The target was an endolysin from Caudoviricetes.

Its sequence: MIDTLKKAFSLLPPKMNTQAAAQVVLAICYQESHLRTRRQIGGGPARGLAQFEKGNQASKGGVWGVMNHYIVGPIAKAVCEQLGVKSDVDSVYNELEFNDVLAFALARLLLWTSPAPLPTTQQAAWDVYLKTWNPGKPRPADWPQSWLAARGLVDGQ

The starting minibinder: QDFDENYTPEELLKIAEFLFKLAKINPELKDGDQEFRLEILEEYYNKIKSGKYSEKEFKEFIQITSDASKMLSLLIKEYKEKQ

The two are predicted to dock like this:
């Protein structure tokens, strides 16, 4: 898992490739999917380790939001090109179920769109997660485990 | 702080100059994402200052200036809370 995340971050601008960002992205993905689930349980629309929804122009969220962002959108398209993935919203959304490198890269780009410092504490990271992922059913009781699991993965380097 | 199209190019250029100065004199407020945001801000600043820019580029300058300002404010707040 950490090697897949390292590959994803190697496709991004160097300043996005930090250990602090890796821990936040891993914690969010652990919270969303336990780093295992790539299709939302119960038949919902979320896909990949970061559980992206497709989004649209009206919501400005999900895959649509990342791919159409004025800064990270071009970066996401370059990632898609390097991975051999068509960069339209539908193709990216469908690929997230089968491509963990893409899932981690898009998760990092979504995190970047928030004008907030990269968090270094459990509580600050929870607040950033809520703001950026806007989960329909936030599960705060699960977050300490997600944060510790992510720290363990990053420190095990 | 959100900025909008009611700000003149000259006003936004001065705001960007202020942000660059604050970043330079506060090296302890470092954050990799803010550093990248400031690089992008500088690219827009130079284009807007040249006078050769599109309406789209000006709207993007408004957005990146606002984002960089918001993040600096949060970095300052975190620093004060640690003191």
């Amino acid at each position: 898992m950490i090697d897949t995340l390292k590959k994803a971050f190697s496709l991004l601008p160097p300043k996005m490739n930090t250990q602090a960002a890796a821990q936040v992205v891993l914690a969010i993905c652990y919270q969303e999917s336990h780093l295992r689930t790539r299709r939302q349980i119960g038949g919902g629309p979320a896909r990949g380790l970061a559980q992206f929804e497709k989004g649209n122009q009206a919501s400005k969220g999900g895959v649509w939001g990342v791919m159409n962002h004025y800064i990270v959108g071009p970066i996401a398209k370059a990632v898609c090109e390097q991975l051999g993935v068509k960069s339209d919203v539908d193709s990216v959304y469908n690929e997230l179920e089968f491509n963990d490198v893409l899932a981690f890269a898009l998760a990092r780009l979504l995190l970047w769109t928030s004008p907030a410092p990269l968090p270094t504490t459990q509580q600050a990271a929870w607040d950033v997660y809520l703001k950026t992922w806007n989960p329909g059913k936030p599960r705060p009781a699960d977050w300490p485990q997600s944060w510790l699991a992510a720290r363990g993965l990053v420190d095990g380097q | 702080q959100d900025f909008d199209e009611n700000y003149t190019p000259e006003e936004l250029l001065k705001i960007a100059e202020f942000l660059f100065k604050l970043a330079k004199i506060n090296p302890e407020l470092k954050d990799g994402d803010q550093e990248f945001r400031l690089e992008i801000l500088e690219e827009y600043y130079n284009k807007i200052k040249s006078g050769k820019y599109s309406e789209k580029e000006f709207k993007e300058f408004i957005q990146i200036t606002s984002d960089a300002s918001k993040m600096l404010s949060l970095l300052i707040k975190e620093y004060k809370e640690k003191q």

Every structure and outcome here was a computed prediction, not a laboratory measurement.

The first step changed the binder's isoleucine 64 to leucine. In helix 3, Ile64 had rested against the target's Tyr70 and made a backbone hydrogen bond to it. Here the mutation kept predicted binding steady, so the starting design remained the baseline, the best design so far. Leucine preserved both contacts and also reached the target's Ile71, while the binder's Arg37 lost a hydrogen bond to the target's Ser114. Either hydrophobic shape seemed to fit beside the aromatic ring.

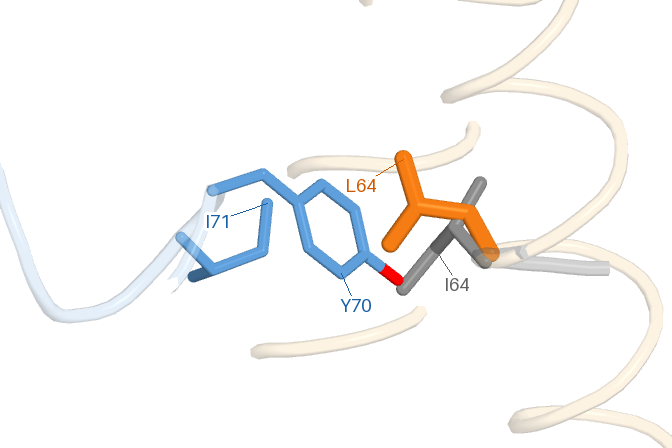
Isoleucine 64 to leucine, with the old side chain in gray, the new one in orange, and the target's Tyr70 and Ile71 in blue. In every panel, a dashed line is a polar contact in that particular model; the text goes by what most predictions agree on, which may be fewer bonds.

The next step paired tyrosine 44 to glutamate with lysine 70 to leucine. The binder's Tyr44, in helix 2, had grazed the target's Tyr70, and Lys70, in helix 3, had leaned on the target's Pro115. The variant's predicted affinity came out behind the baseline. Leucine still met Pro115, but glutamate found no steady partner, and the binder's Leu74 left the target's Ala116. Either mutation could have been responsible.

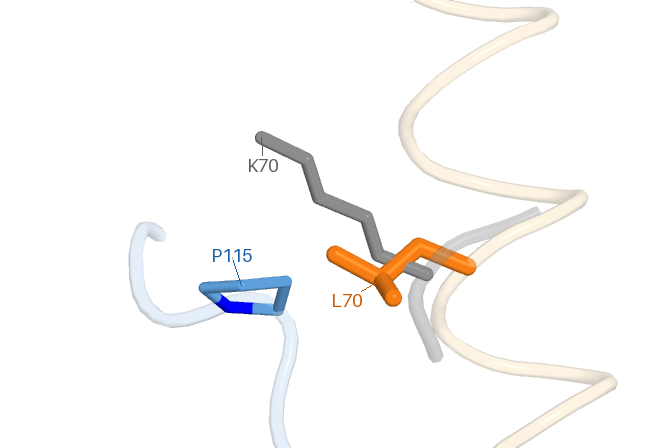
Lysine 70 to leucine, beside the target's Pro115.

Then came isoleucine 64 to methionine with leucine 75 to lysine, at helix 3 positions that had touched the target's Tyr70 and Pro117, respectively. If this pair were made, the prediction said, binding would probably be compromised. Both contacts survived and methionine added the target's Ile71, but the binder's Asp31 lost its hydrogen bond to the backbone of the target's Leu118. A charge beside the nonpolar proline may have been costly, as may methionine's flexibility.

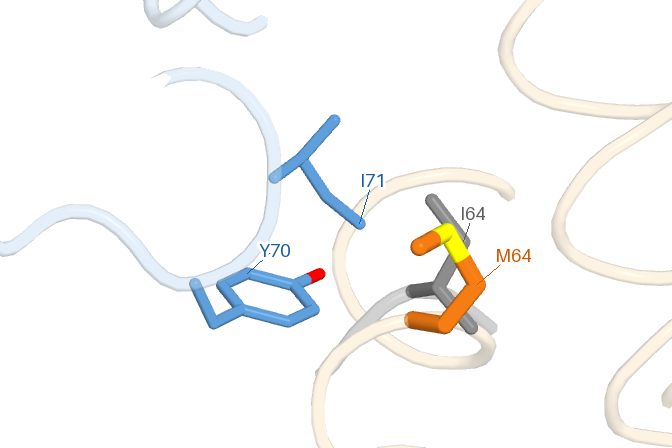
Isoleucine 64 to methionine, with the target's Tyr70 and Ile71.

The fourth step combined isoleucine 64 to lysine with aspartate 67 to glutamate. Ile64 had sat against the target's Tyr70, while Asp67, a helical turn away, had brushed that ring and the target's Pro115. As for this pair, the binder ended up binding far worse in the prediction. It could no longer be placed on the target with confidence. Putting a charge into a hydrophobic contact was a plausible cause, though the longer acid may have contributed.

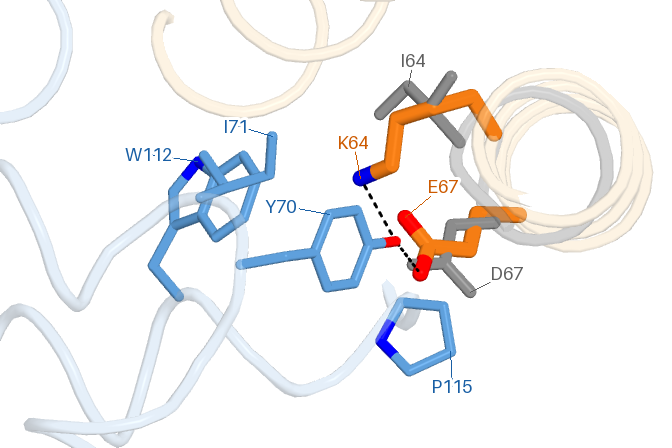
Isoleucine 64 to lysine and aspartate 67 to glutamate, with the target's Tyr70, Ile71, Trp112 and Pro115.

In helix 2, the next mutation was aspartate 33 to leucine. Asp33 had formed a salt bridge with the target's Arg108 and lain against its Trp112. For this mutation, the model expected binding to fall steeply. No reliable bound arrangement emerged. Leucine has roughly aspartate's shape without its charge, which suggested that the pairing with Arg108 anchored the interface.

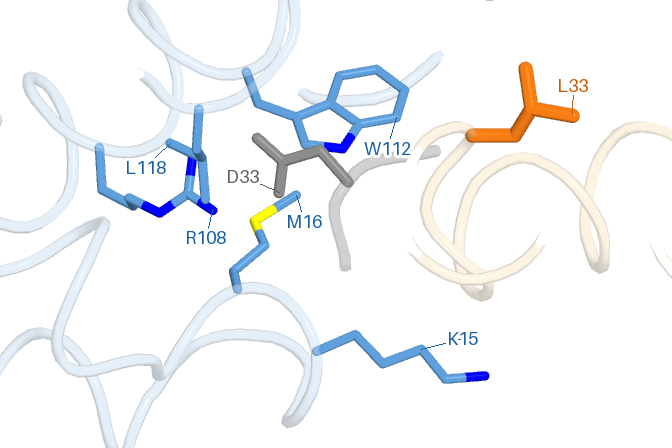
Aspartate 33 to leucine, laid onto the earlier design's pose, with the target's Lys15, Met16, Arg108, Trp112 and Leu118.

The sixth step changed glutamate 39 to glutamine, at a helix 2 position that had lain along the target's Lys15 and formed a salt bridge with it. The computed verdict was an equivalent binder, and the baseline stayed. Glutamine only skimmed Lys15, and helix 3 lost some packing against the target's Ala116 and Pro117. This salt bridge appeared dispensable, perhaps because water competed for the charges.

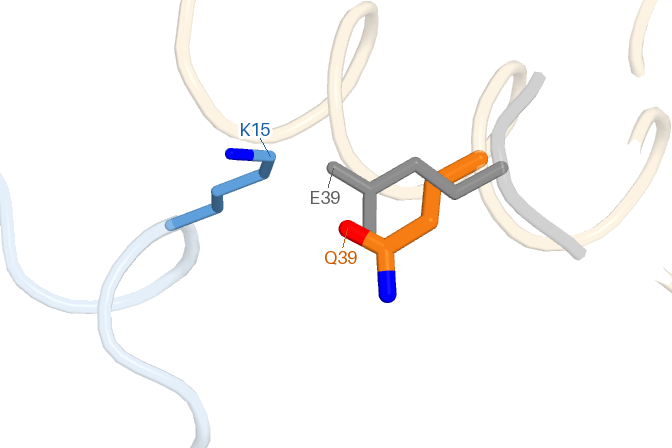
Glutamate 39 to glutamine, beside the target's Lys15.

Next was glutamate 78 to proline, late in helix 3, where the glutamate had touched the target's Pro117. Here the mutation left modelled binding about level. The new proline made no lasting contact, the binder's Met71 lost the target's Ala116 and Pro117, and the binder's Leu74 shifted from Pro117 to Pro115. Proline usually disrupts a helix, but so near the chain's end that may have mattered little.

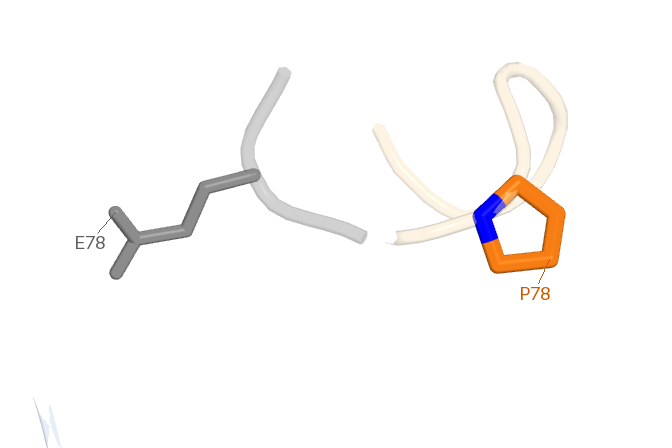
Glutamate 78 to proline, with the old binder laid onto the new pose and no target residue near enough to draw.

The eighth step changed glutamate 35 to aspartate, shortening a helix 2 side chain that had rested on the target's Lys15. Set against the baseline, the predicted affinity came out even, and the mutation was not kept. Aspartate retained the charge and the contact, so the extra length seemed unnecessary.

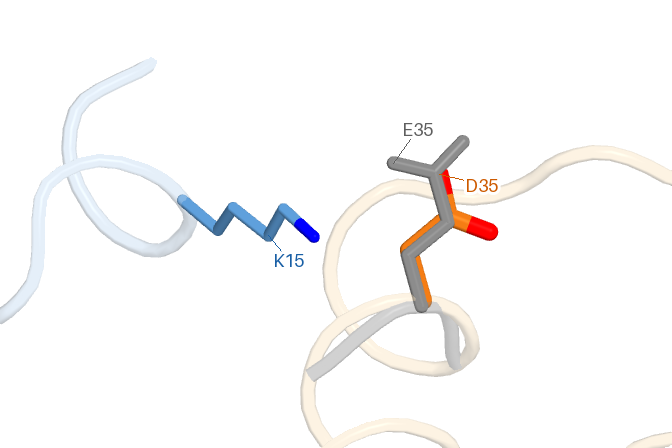
Glutamate 35 to aspartate, beside the target's Lys15.

One position along came phenylalanine 36 to leucine. The ring had spanned the target's Pro13, Lys15, Met16, Ile75 and Trp112. If this mutation were made, binding would probably be improved, according to the model, and the variant became the baseline. Leucine held Lys15, Met16 and Trp112 while giving up Pro13 and Ile75. The contacts alone did not explain the gain, but a smaller hydrophobic side chain may have settled into this patch with less strain.

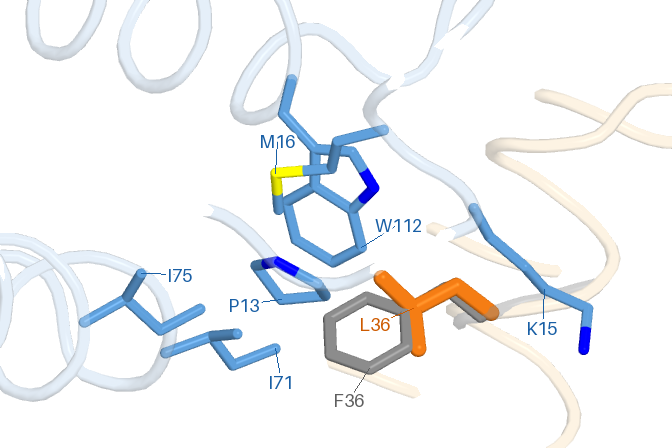
Phenylalanine 36 to leucine, among the target's Pro13, Lys15, Met16, Ile71, Ile75 and Trp112.

With Leu36 in place, the tenth step made glycine 32 to aspartate and arginine 37 to lysine, both in helix 2. Gly32 had scarcely reached the target's Lys15. Arg37 had lain on the target's Trp112 and hydrogen bonded to the backbone of Trp112 and Ser114. As for these mutations, the binder ended up with better predicted binding, and both joined the baseline.

Lysine preserved arginine's contacts, and Asp32 settled against the target's Lys15 and Thr18. In helix 3, Leu74 took over the target's Pro115 from Lys70 and Met71, and Met71 also left the target's Ala116. Replacing glycine may have steadied the helix and put a helpful negative charge near Lys15, but neither mutation was tested alone.

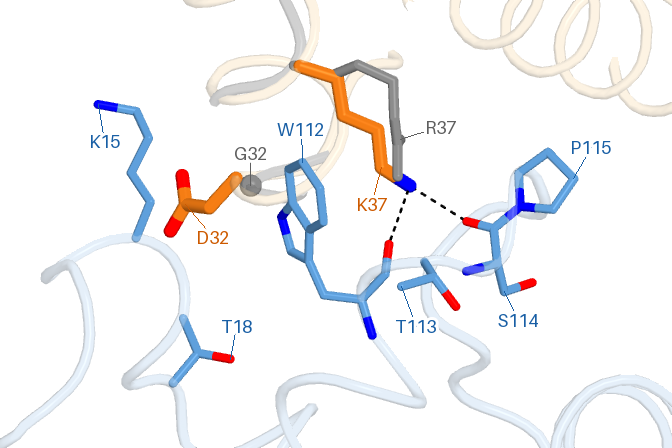
Glycine 32 to aspartate and arginine 37 to lysine, with the target's Lys15, Thr18, Trp112, Thr113, Ser114 and Pro115.

The following step joined glutamine 34 to histidine with isoleucine 64 to leucine. Gln34, in helix 2, had lightly touched the target's Pro117, and Ile64 had still rested on the target's Tyr70. For this pair, binding was expected to fall. Histidine had no stable partner, while leucine again added the target's Ile71, and packing shifted around the target's Pro115 to Pro117. Leucine had been neutral on the starting design, making histidine the likelier cause.

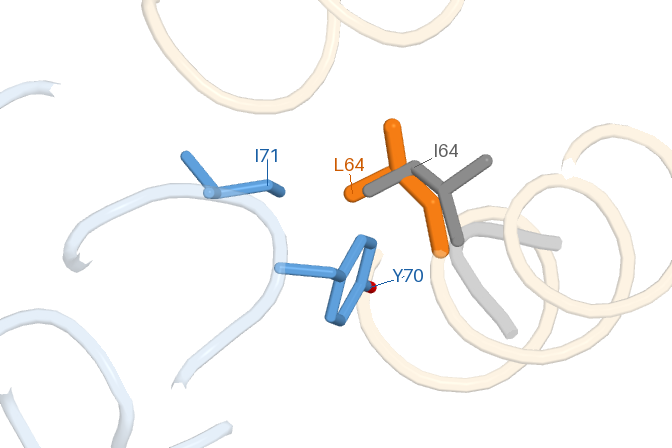
Isoleucine 64 to leucine, with the target's Tyr70 and Ile71.

The twelfth step combined glutamate 39 to glutamine with isoleucine 40 to valine. In helix 2, Glu39 had paired with the target's Lys15, and Ile40 had bridged the target's Ile71 and Trp112. The predicted verdict was an impaired binder. Valine kept Ile71 but lost Trp112. Glutamine hardly met Lys15, and the binder's Glu35 and Leu36 came away from that lysine, although its Asp32 gained a salt bridge there. Since glutamine alone had been tolerated, albeit on an earlier baseline, suspicion fell on valine's shorter reach.

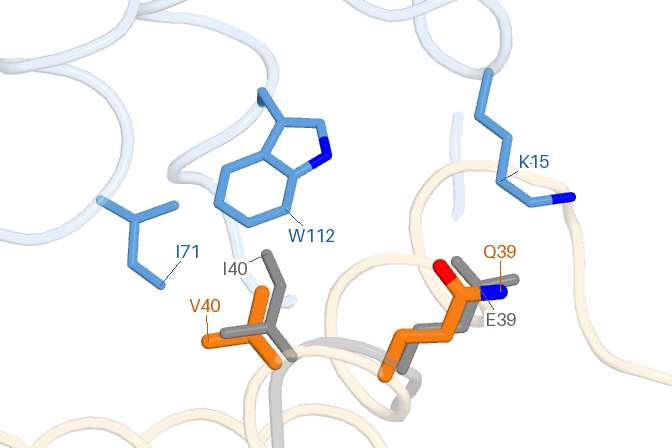
Glutamate 39 to glutamine and isoleucine 40 to valine, with the target's Lys15, Ile71 and Trp112.

Then tyrosine 7 to asparagine accompanied glutamine 34 to histidine. Tyr7, in a binder loop, had made no steady target contact, and Gln34 had just grazed the target's Pro117. Here the mutations lowered predicted binding. Neither new residue engaged the target. Helix 3 gained packing on the target's Pro115 and Pro117, but the binder's Lys37 lost its hydrogen bond to the target's Ser114. Any harm was presumably indirect.

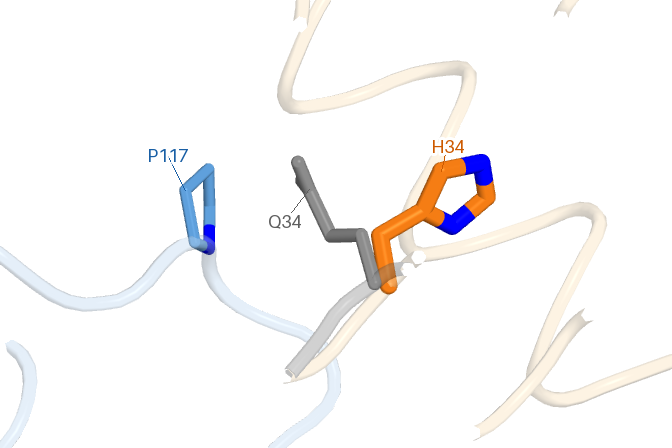
Glutamine 34 to histidine, near the target's Pro117.

The fourteenth step changed the binder's lysine 70 to arginine. In this baseline, the lysine had only brushed the target's Pro115. The variant's computed affinity came out about even, and the baseline stood. Arginine packed more fully against Pro115, suggesting that this contact was worth little by itself.

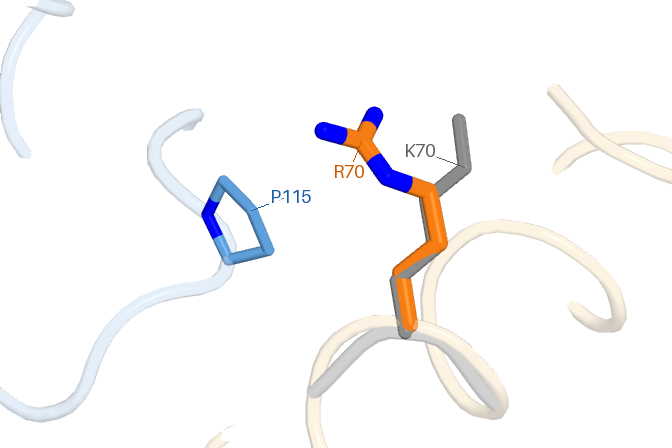
Lysine 70 to arginine, beside the target's Pro115.

Next came aspartate 33 to tryptophan and glutamine 34 to tryptophan. Asp33 had held the target's Arg108 and Trp112, while Gln34 had skimmed its Pro117. Were both mutations made, the model indicated, binding would probably be severely compromised. Trp33 spread across the target's Arg108, Leu111, Trp112, Pro117 and Leu118 and hydrogen bonded to the backbone of Ala116, while Trp34 found no steady partner. The salt bridge was gone, along with the hydrogen bond from the binder's Asp31 to Leu118. Broader packing apparently could not replace those polar contacts, though Trp34 may have shared the blame.

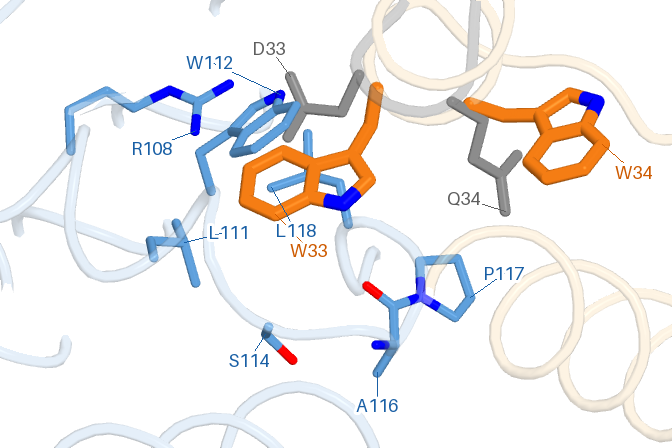
Aspartate 33 and glutamine 34 each to tryptophan, with the target's Arg108, Leu111, Trp112, Ser114, Ala116, Pro117 and Leu118.

The sixteenth step made glutamine 34 to histidine alone, replacing the side chain that had glanced off the target's Pro117. As for this mutation, the binder ended up binding worse in the model. Histidine again had no steady contact. Despite gains elsewhere, including a salt bridge from the binder's Glu35 to the target's Lys15, the binder's Asp32 and Lys37 lost the target's Thr18 and Ser114, respectively. Histidine could therefore have accounted for both earlier setbacks that included it, perhaps by altering how helix 2 sat.

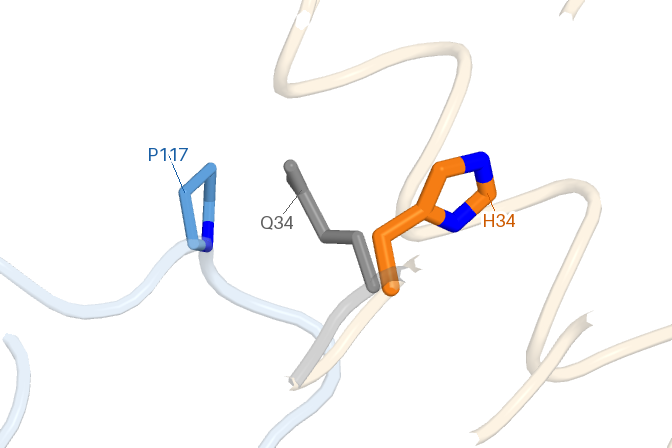
Glutamine 34 to histidine, with the target's Pro117.

Another step paired glutamate 35 to valine with methionine 71 to leucine. The binder's Glu35 had rested on the target's Lys15, and Met71, in helix 3, had faintly touched the target's Pro115. For these mutations, the model expected binding to fall sharply. Both contacts persisted, and the binder's Leu74 lost the target's Ala116, which hardly explained so large a drop. Valine removed a negative charge near Lys15 and generally suits helices poorly, but its effect could not be separated from leucine's.

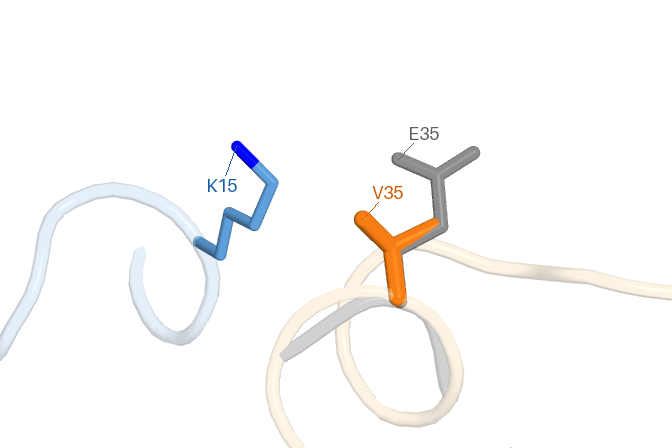
Glutamate 35 to valine, beside the target's Lys15.

The best design overall carried phenylalanine 36 to leucine, glycine 32 to aspartate and arginine 37 to lysine. It was predicted to bind far better than the start, with a confidently modelled interface.

Its sequence: QDFDENYTPEELLKIAEFLFKLAKINPELKDDDQELKLEILEEYYNKIKSGKYSEKEFKEFIQITSDASKMLSLLIKEYKEKQ

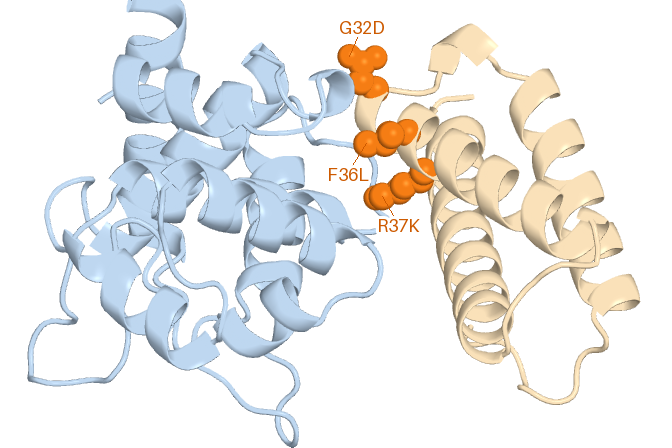
The whole final complex, with the target in pale blue, the binder in pale orange, and side chains that differ from the start as orange spheres.

So what did this target want? The predictions favored a binder whose helix 2 offered Asp33 to the target's Arg108, leucine rather than phenylalanine at 36 to the target's Met16 and Trp112, and Ile40 to span the target's Ile71 and Trp112. They favored Asp32 and Lys37 as a pair, one beside the target's Lys15 and the other donating hydrogen bonds to the target's backbone. Either acid served at binder position 35, and Asp31 supplied another bond to that backbone. On helix 3, isoleucine or leucine at 64 suited the target's Tyr70, while the nonpolar Leu74 covered the target's Pro115 and Ala116.

The predictions argued against losing the acid at binder position 33 or putting histidine at 34. Less certainly, because these came in pairs, they discouraged valine at 35 or 40 and lysine at 64 or 75. They favored matched charges and hydrophobic side chains of suitable size over simply touching more of the target.